# Shaping a minibinder against a clostridial thioredoxin domain protein

The target, a thioredoxin domain protein from Clostridia: MVKIIDIENIEQIIKENDIVLLYFSTQDCGICTSLLPKLEEMLANYPKIKSFHIPIDEIPLASGKFSVFTVPTVIVYVDGKEAIREARFISMDTLEEKISKYYSFFFGETA

The starting 63-residue binder: SPVTALDIEHSIGMIDLFADMISRLLAKGKLSRLDTAFIKSFAAEIEANYKRAVKDTKEYDAQ

Structure prediction before any mutation:
Amino acid sequence: MVKIIDIENIEQIIKENDIVLLYFSTQDCGICTSLLPKLEEMLANYPKIKSFHIPIDEIPLASGKFSVFTVPTVIVYVDGKEAIREARFISMDTLEEKISKYYSFFFGETA
Amino acid sequence: SPVTALDIEHSIGMIDLFADMISRLLAKGKLSRLDTAFIKSFAAEIEANYKRAVKDTKEYDAQ
Repeated sequence: MVKIIDIENIEQIIKENDIVLLYFSTQDCGICTSLLPKLEEMLANYPKIKSFHIPIDEIPLASGKFSVFTVPTVIVYVDGKEAIREARFISMDTLEEKISKYYSFFFGETA
Repeated sequence: SPVTALDIEHSIGMIDLFADMISRLLAKGKLSRLDTAFIKSFAAEIEANYKRAVKDTKEYDAQ
């Protein structure tokens, strides 16, 4: 997962890629710290997904740009459209179930 | 939390996404059993998002 310090190119990346995952966090978020390795473990099975870590305490404009008002938040864009938004108490099983369906559609494979 | 115009726009965007995904599958010509399962699933998602948009529009107008 790529840590972002500049969000200027994110909209182009979202439009140019079939599936893009954004992970929003802050440094003092304990739930964010425990969720990040679970997200990275899942994403290792989905190598064609472009994924970005957005620390909104370092990039405050990202909160408004993506309407993220709580952390942790995961947003998944599919074909340039917001398809998944999960916040606070994120179920990894539910998130992966939704992602695998889109992944199979675009890439013809399960992880 | 009150319903916003963005909630309604999101539901419409999801309908557009799933309709485009169905159109892509139909353009393949010959459909596999997996393709048919995708079409059924995406059609169900369209129905769910349509019902949510109608409900949210009524709530938005009542505010």

The site spans a target helix bearing Lys101, Tyr102, Ser104 and Phe105, strand residues Val78, Lys81, Glu82 and Ala83, and Asp79 in a loop. The binder's first helix reaches across these elements, while its second meets the target helix.

All structures and binding effects here are predictions, and none has been measured. Each round mutates the reference, the best design so far, beginning with the starting sequence. Residues below belong to the binder unless assigned to the target.

## Round 1: p.Asp20Tyr

The mutation p.Asp20Tyr is predicted to leave binding about the same. On helix 1, Asp20 sits near another negative charge, target Asp79. Tyrosine instead hydrogen-bonds to that residue and rests against it and target Lys81. These contacts look favorable, yet the reference stays.

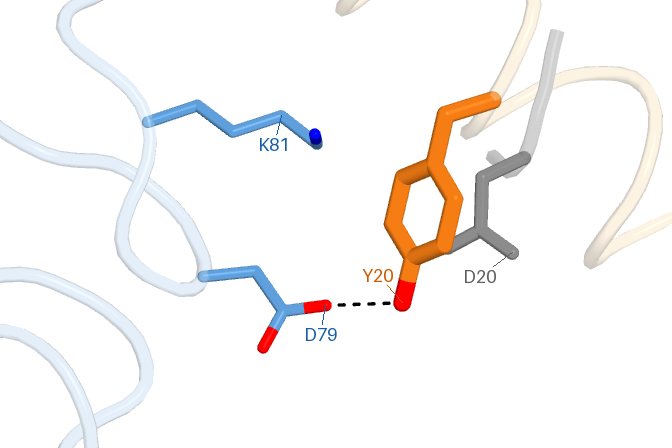
The p.Asp20Tyr site, with the old side chain gray, the new one orange, and target Asp79 and Lys81 blue. The close-ups each come from a single predicted structure, whose polar contacts are dashed; the text follows the consensus of the predictions, so the two can differ.

## Round 2: p.Met21Leu and p.Ser41Tyr

Together, p.Met21Leu and p.Ser41Tyr are expected to make little difference, and neither is kept. Leu21 retains methionine's contact with target Phe105 but loses target Tyr102. On helix 2, Tyr41 replaces a hydrogen bond to target Lys101 with packing, while Phe42 and Glu45 lose hold of that lysine.

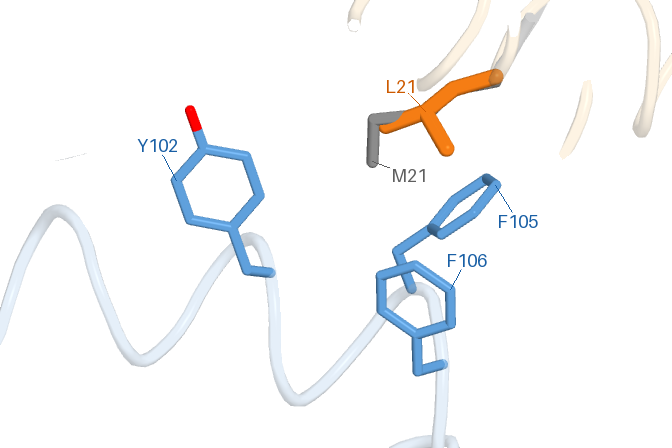
The p.Met21Leu site with target Tyr102, Phe105 and Phe106.

## Round 3: p.Met14Gln and p.Thr36Ile

Combining p.Met14Gln with p.Thr36Ile is predicted to impair binding, so the reference stands. Met14 lies against target Ala83, whereas Thr36 on helix 2 has no steady partner. Polar glutamine may suit that nonpolar spot poorly, but the variant cannot be placed reliably.

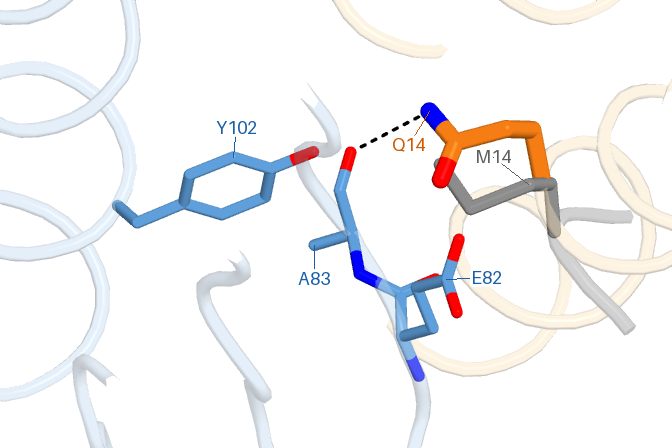
The p.Met14Gln site with target Glu82, Ala83 and Tyr102.

## Round 4: p.Asp20Tyr and p.Phe42Glu

The pair p.Asp20Tyr and p.Phe42Glu is expected to hurt and is dropped. Since Tyr20 alone is neutral, suspicion falls on Glu42. Its contacts are uncertain, but it puts a charge where a ring lay against target Lys101 and Phe105.

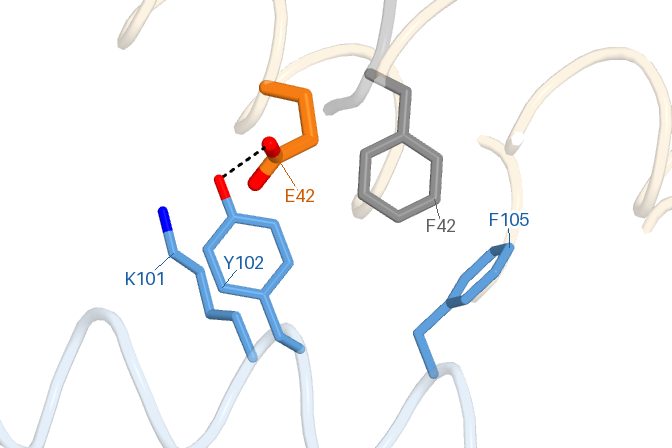
The p.Phe42Glu site with target Lys101, Tyr102 and Phe105.

## Round 5: p.Phe42Trp and p.Glu45Tyr

With p.Phe42Trp and p.Glu45Tyr, predicted binding is impaired and the reference holds. Tryptophan may crowd the space beside target Phe105, and tyrosine cannot reproduce the salt bridge from Glu45 to target Lys101. No dependable structure distinguishes these explanations.

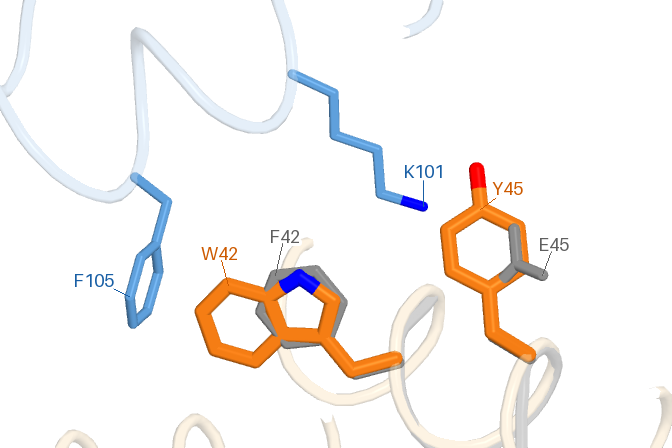
Mutations p.Phe42Trp and p.Glu45Tyr overlaid on the reference pose, with target Lys101 and Phe105.

## Round 6: p.His10Lys and p.Leu17Gln

Introducing p.His10Lys and p.Leu17Gln is expected to hurt, and both are discarded. On helix 1, His10 hydrogen-bonds to the backbone of target Glu82, and Leu17 nestles against target Val78 and Lys81. The new arrangement is unresolved, but either grip on the strands could be lost.

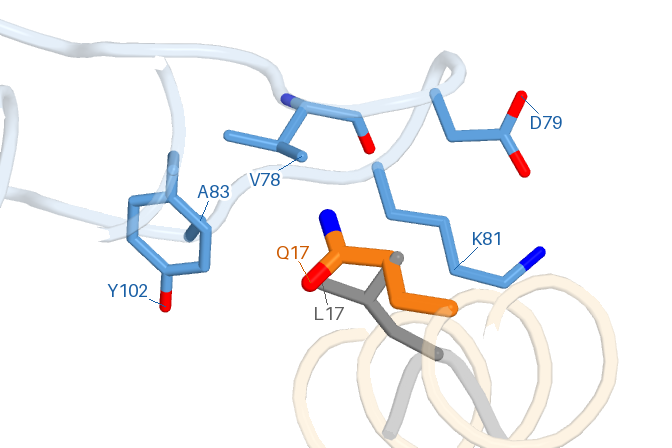
Mutation p.Leu17Gln overlaid on the reference pose, with target Val78, Asp79, Lys81, Ala83 and Tyr102.

## Round 7: p.Phe18Glu and p.Met21Arg

The mutations p.Phe18Glu and p.Met21Arg are predicted to impair binding and are not retained. Both original side chains touch target Tyr102, and Met21 also meets target Phe105. Burying charges against these rings is plausibly costly, although no trustworthy complex emerges.

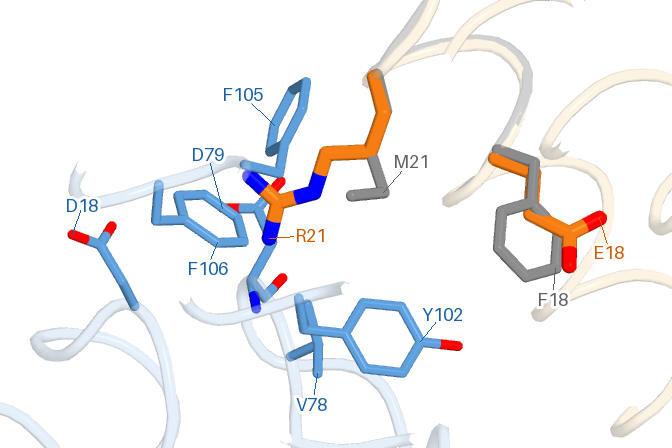
Mutations p.Phe18Glu and p.Met21Arg overlaid on the reference pose, with target residues including Tyr102, Phe105 and Phe106.

## Round 8: p.Phe42Val

On its own, p.Phe42Val is expected to hurt, so phenylalanine stays. Hydrophobicity alone seems insufficient here. Valine's placement is uncertain, but it may be too short to reach target Lys101 and Phe105, and its branching near the backbone suits helices poorly.

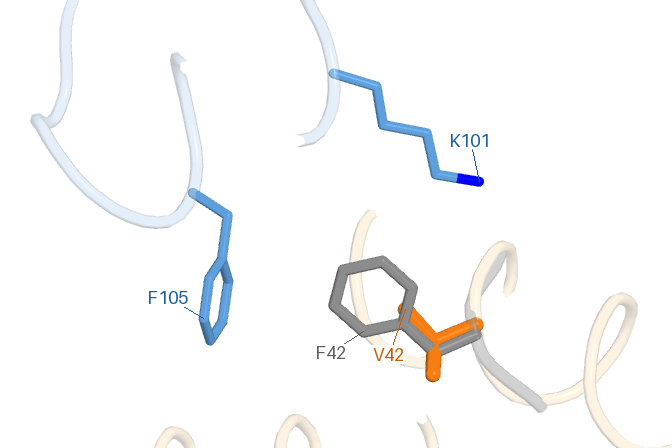
Mutation p.Phe42Val overlaid on the reference pose, with target Lys101 and Phe105.

## Round 9: p.Phe42Met and p.Glu45Tyr

Pairing p.Phe42Met with p.Glu45Tyr is predicted to impair binding, leaving the reference unchanged. Flexible methionine may substitute poorly for a flat ring against target Phe105, while tyrosine forfeits the salt bridge to target Lys101. No reliable model separates the two effects.

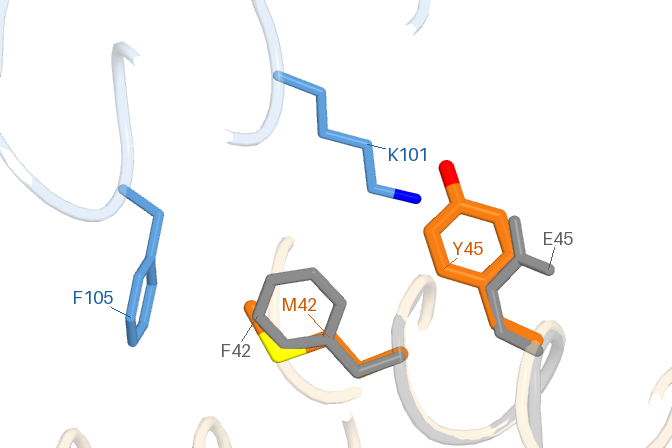
Mutations p.Phe42Met and p.Glu45Tyr overlaid on the reference pose, with target Lys101 and Phe105.

## Round 10: p.His10Arg and p.Phe38Leu

Together, p.His10Arg and p.Phe38Leu are expected to help greatly, and this variant becomes the reference. Arg10 exchanges histidine's backbone hydrogen bond for a salt bridge with target Glu82, and lies against target Arg85 despite their like charges.

On helix 2, Leu38 keeps phenylalanine's contacts with target Ser104 and Phe105 and adds target Lys101, which Phe42 releases. Leu34 now reaches target Ser104 and Gly108. The smaller residue may let the helix settle closer, but neither mutation can be credited alone.

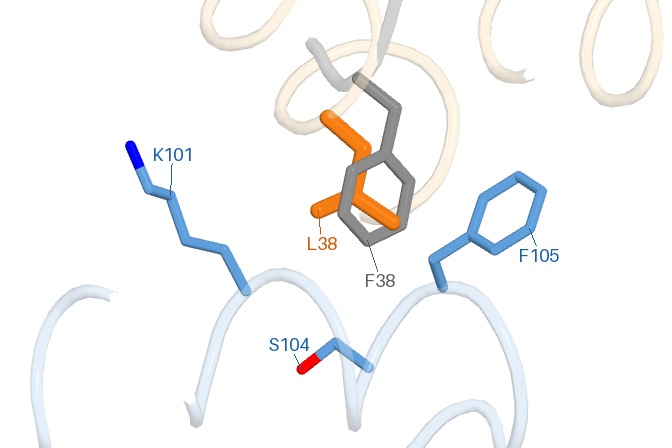
The p.Phe38Leu site with target Lys101, Ser104 and Phe105.

## Round 11: p.Arg24Leu and p.Leu25Met

The pair p.Arg24Leu and p.Leu25Met is predicted to impair binding severely and is dropped. Arg24 forms a salt bridge with target Asp79 and joins Leu25 against target Phe105. Losing that charge pair may loosen helix 1, though the new contacts are unknown.

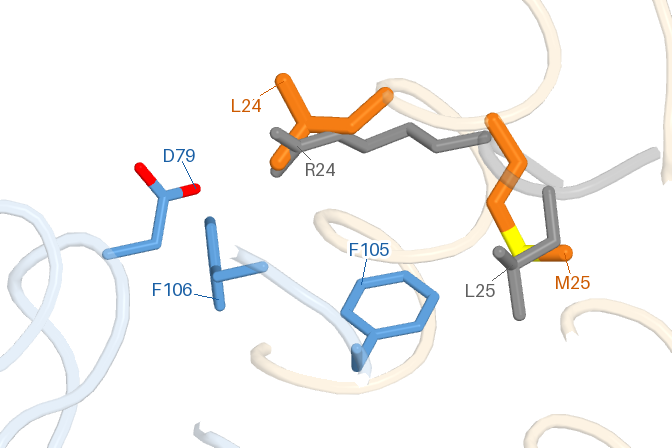
The p.Arg24Leu and p.Leu25Met sites with target Asp79, Phe105 and Phe106.

## Round 12: p.Arg10Tyr and p.Met21Arg

Introducing p.Arg10Tyr and p.Met21Arg is expected to hurt badly, so the reference stands. Tyrosine removes the charge that pairs with target Glu82, while arginine brings one to where Met21 meets target Tyr102, Phe105 and Phe106. Either could explain why no convincing complex is modelled.

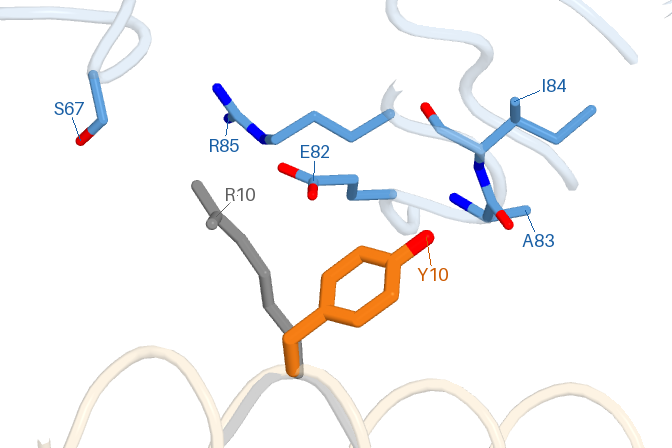
Mutation p.Arg10Tyr overlaid on the reference pose, with target residues including Glu82 and Arg85.

## Round 13: p.Met14Leu

The single mutation p.Met14Leu is predicted to improve binding and is carried forward. Both side chains touch target Ala83, so the contacts do not explain the gain. Leucine, being less flexible, may lose less freedom on binding.

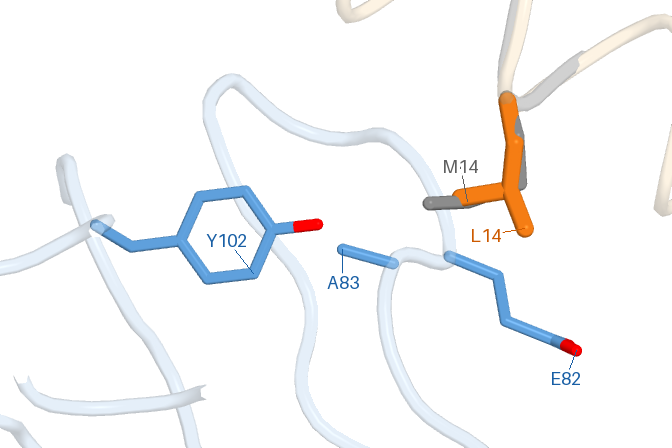
The p.Met14Leu site with target Glu82, Ala83 and Tyr102.

## Round 14: p.Met21Val and p.Ser41Tyr

With p.Met21Val and p.Ser41Tyr, predicted binding is sharply impaired, and neither is kept. The structure is uncertain, but valine may fall short of target Tyr102, Phe105 and Phe106. Tyr41 removes serine's hydrogen bond to target Lys101, a change tolerated in round 2, albeit in another background.

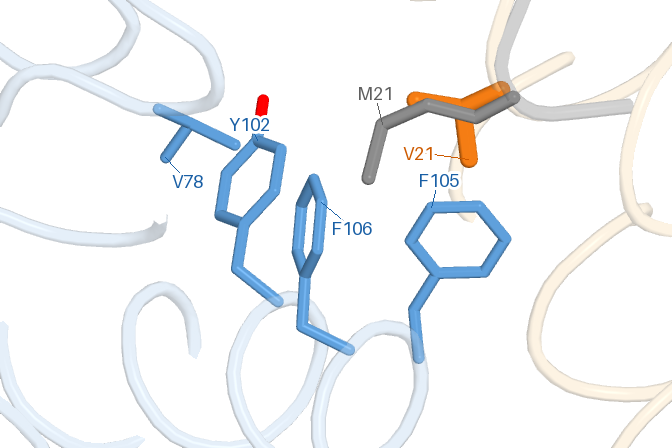
The p.Met21Val site with target Val78, Tyr102, Phe105 and Phe106.

## Round 15: p.Phe18Tyr and p.Leu25Phe

Combining p.Phe18Tyr with p.Leu25Phe is expected to hurt greatly, and the reference holds. Phe18 rests on target Tyr102, and Leu25 on target Phe105. Both replacements are larger, which suggests crowding, but no dependable structure confirms it.

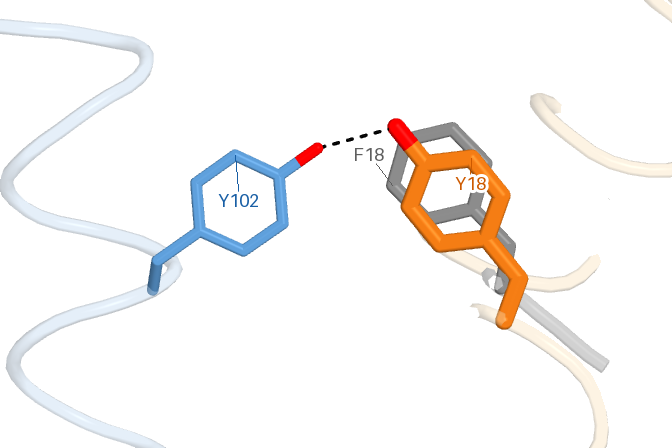
The p.Phe18Tyr site with target Tyr102.

## Round 16: p.Phe18Ser and p.Glu45Gln

The mutations p.Phe18Ser and p.Glu45Gln are predicted to improve binding, and both enter the reference. Ser18 gives up the contact with target Tyr102. Gln45 hydrogen-bonds to that tyrosine, whereas Glu45 only grazed target Lys101. Phe42 shifts from target Phe105 to the same tyrosine, which Met21 releases. Removing a ring may make room for helix 2, though neither mutation is tested alone.

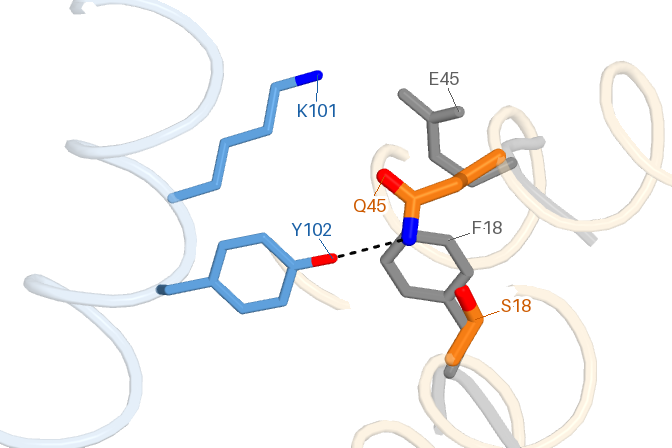
The p.Phe18Ser and p.Glu45Gln sites with target Lys101 and Tyr102.

## The resulting design

The best design overall: SPVTALDIERSIGLIDLSADMISRLLAKGKLSRLDTALIKSFAAQIEANYKRAVKDTKEYDAQ

It carries p.His10Arg, p.Met14Leu, p.Phe18Ser, p.Phe38Leu and p.Glu45Gln. Its interface is confidently modelled, and it is predicted to bind far better than the start.

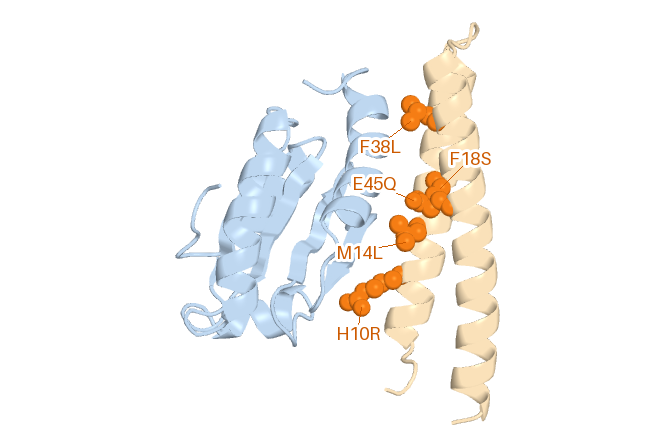
The whole final complex, with the target pale blue, the binder pale orange and side chains that differ from the start as orange spheres.

## What this target wants

The predictions favor a nonpolar center. Leu14 and Leu17 cover target Ala83, while Met21, Leu25 and Leu38 surround target Phe105, and Leu34 extends the packing to target Gly108. Phe42 meets target Tyr102, and every variant replacing it fares worse.

Around this center, they favor Arg10 and Arg24 opposite target Glu82 and Asp79, with hydrogen bonds from Ser41 and Gln45 to target Lys101 and Tyr102. Position 18 can be small, at least alongside Gln45.

They disfavor valine or glutamate at position 42. Less certainly, because the mutations come in pairs, they argue against polar residues at 14 and 17, arginine or valine at 21, losing the arginines at 10 and 24, and extra bulk at 18 and 25.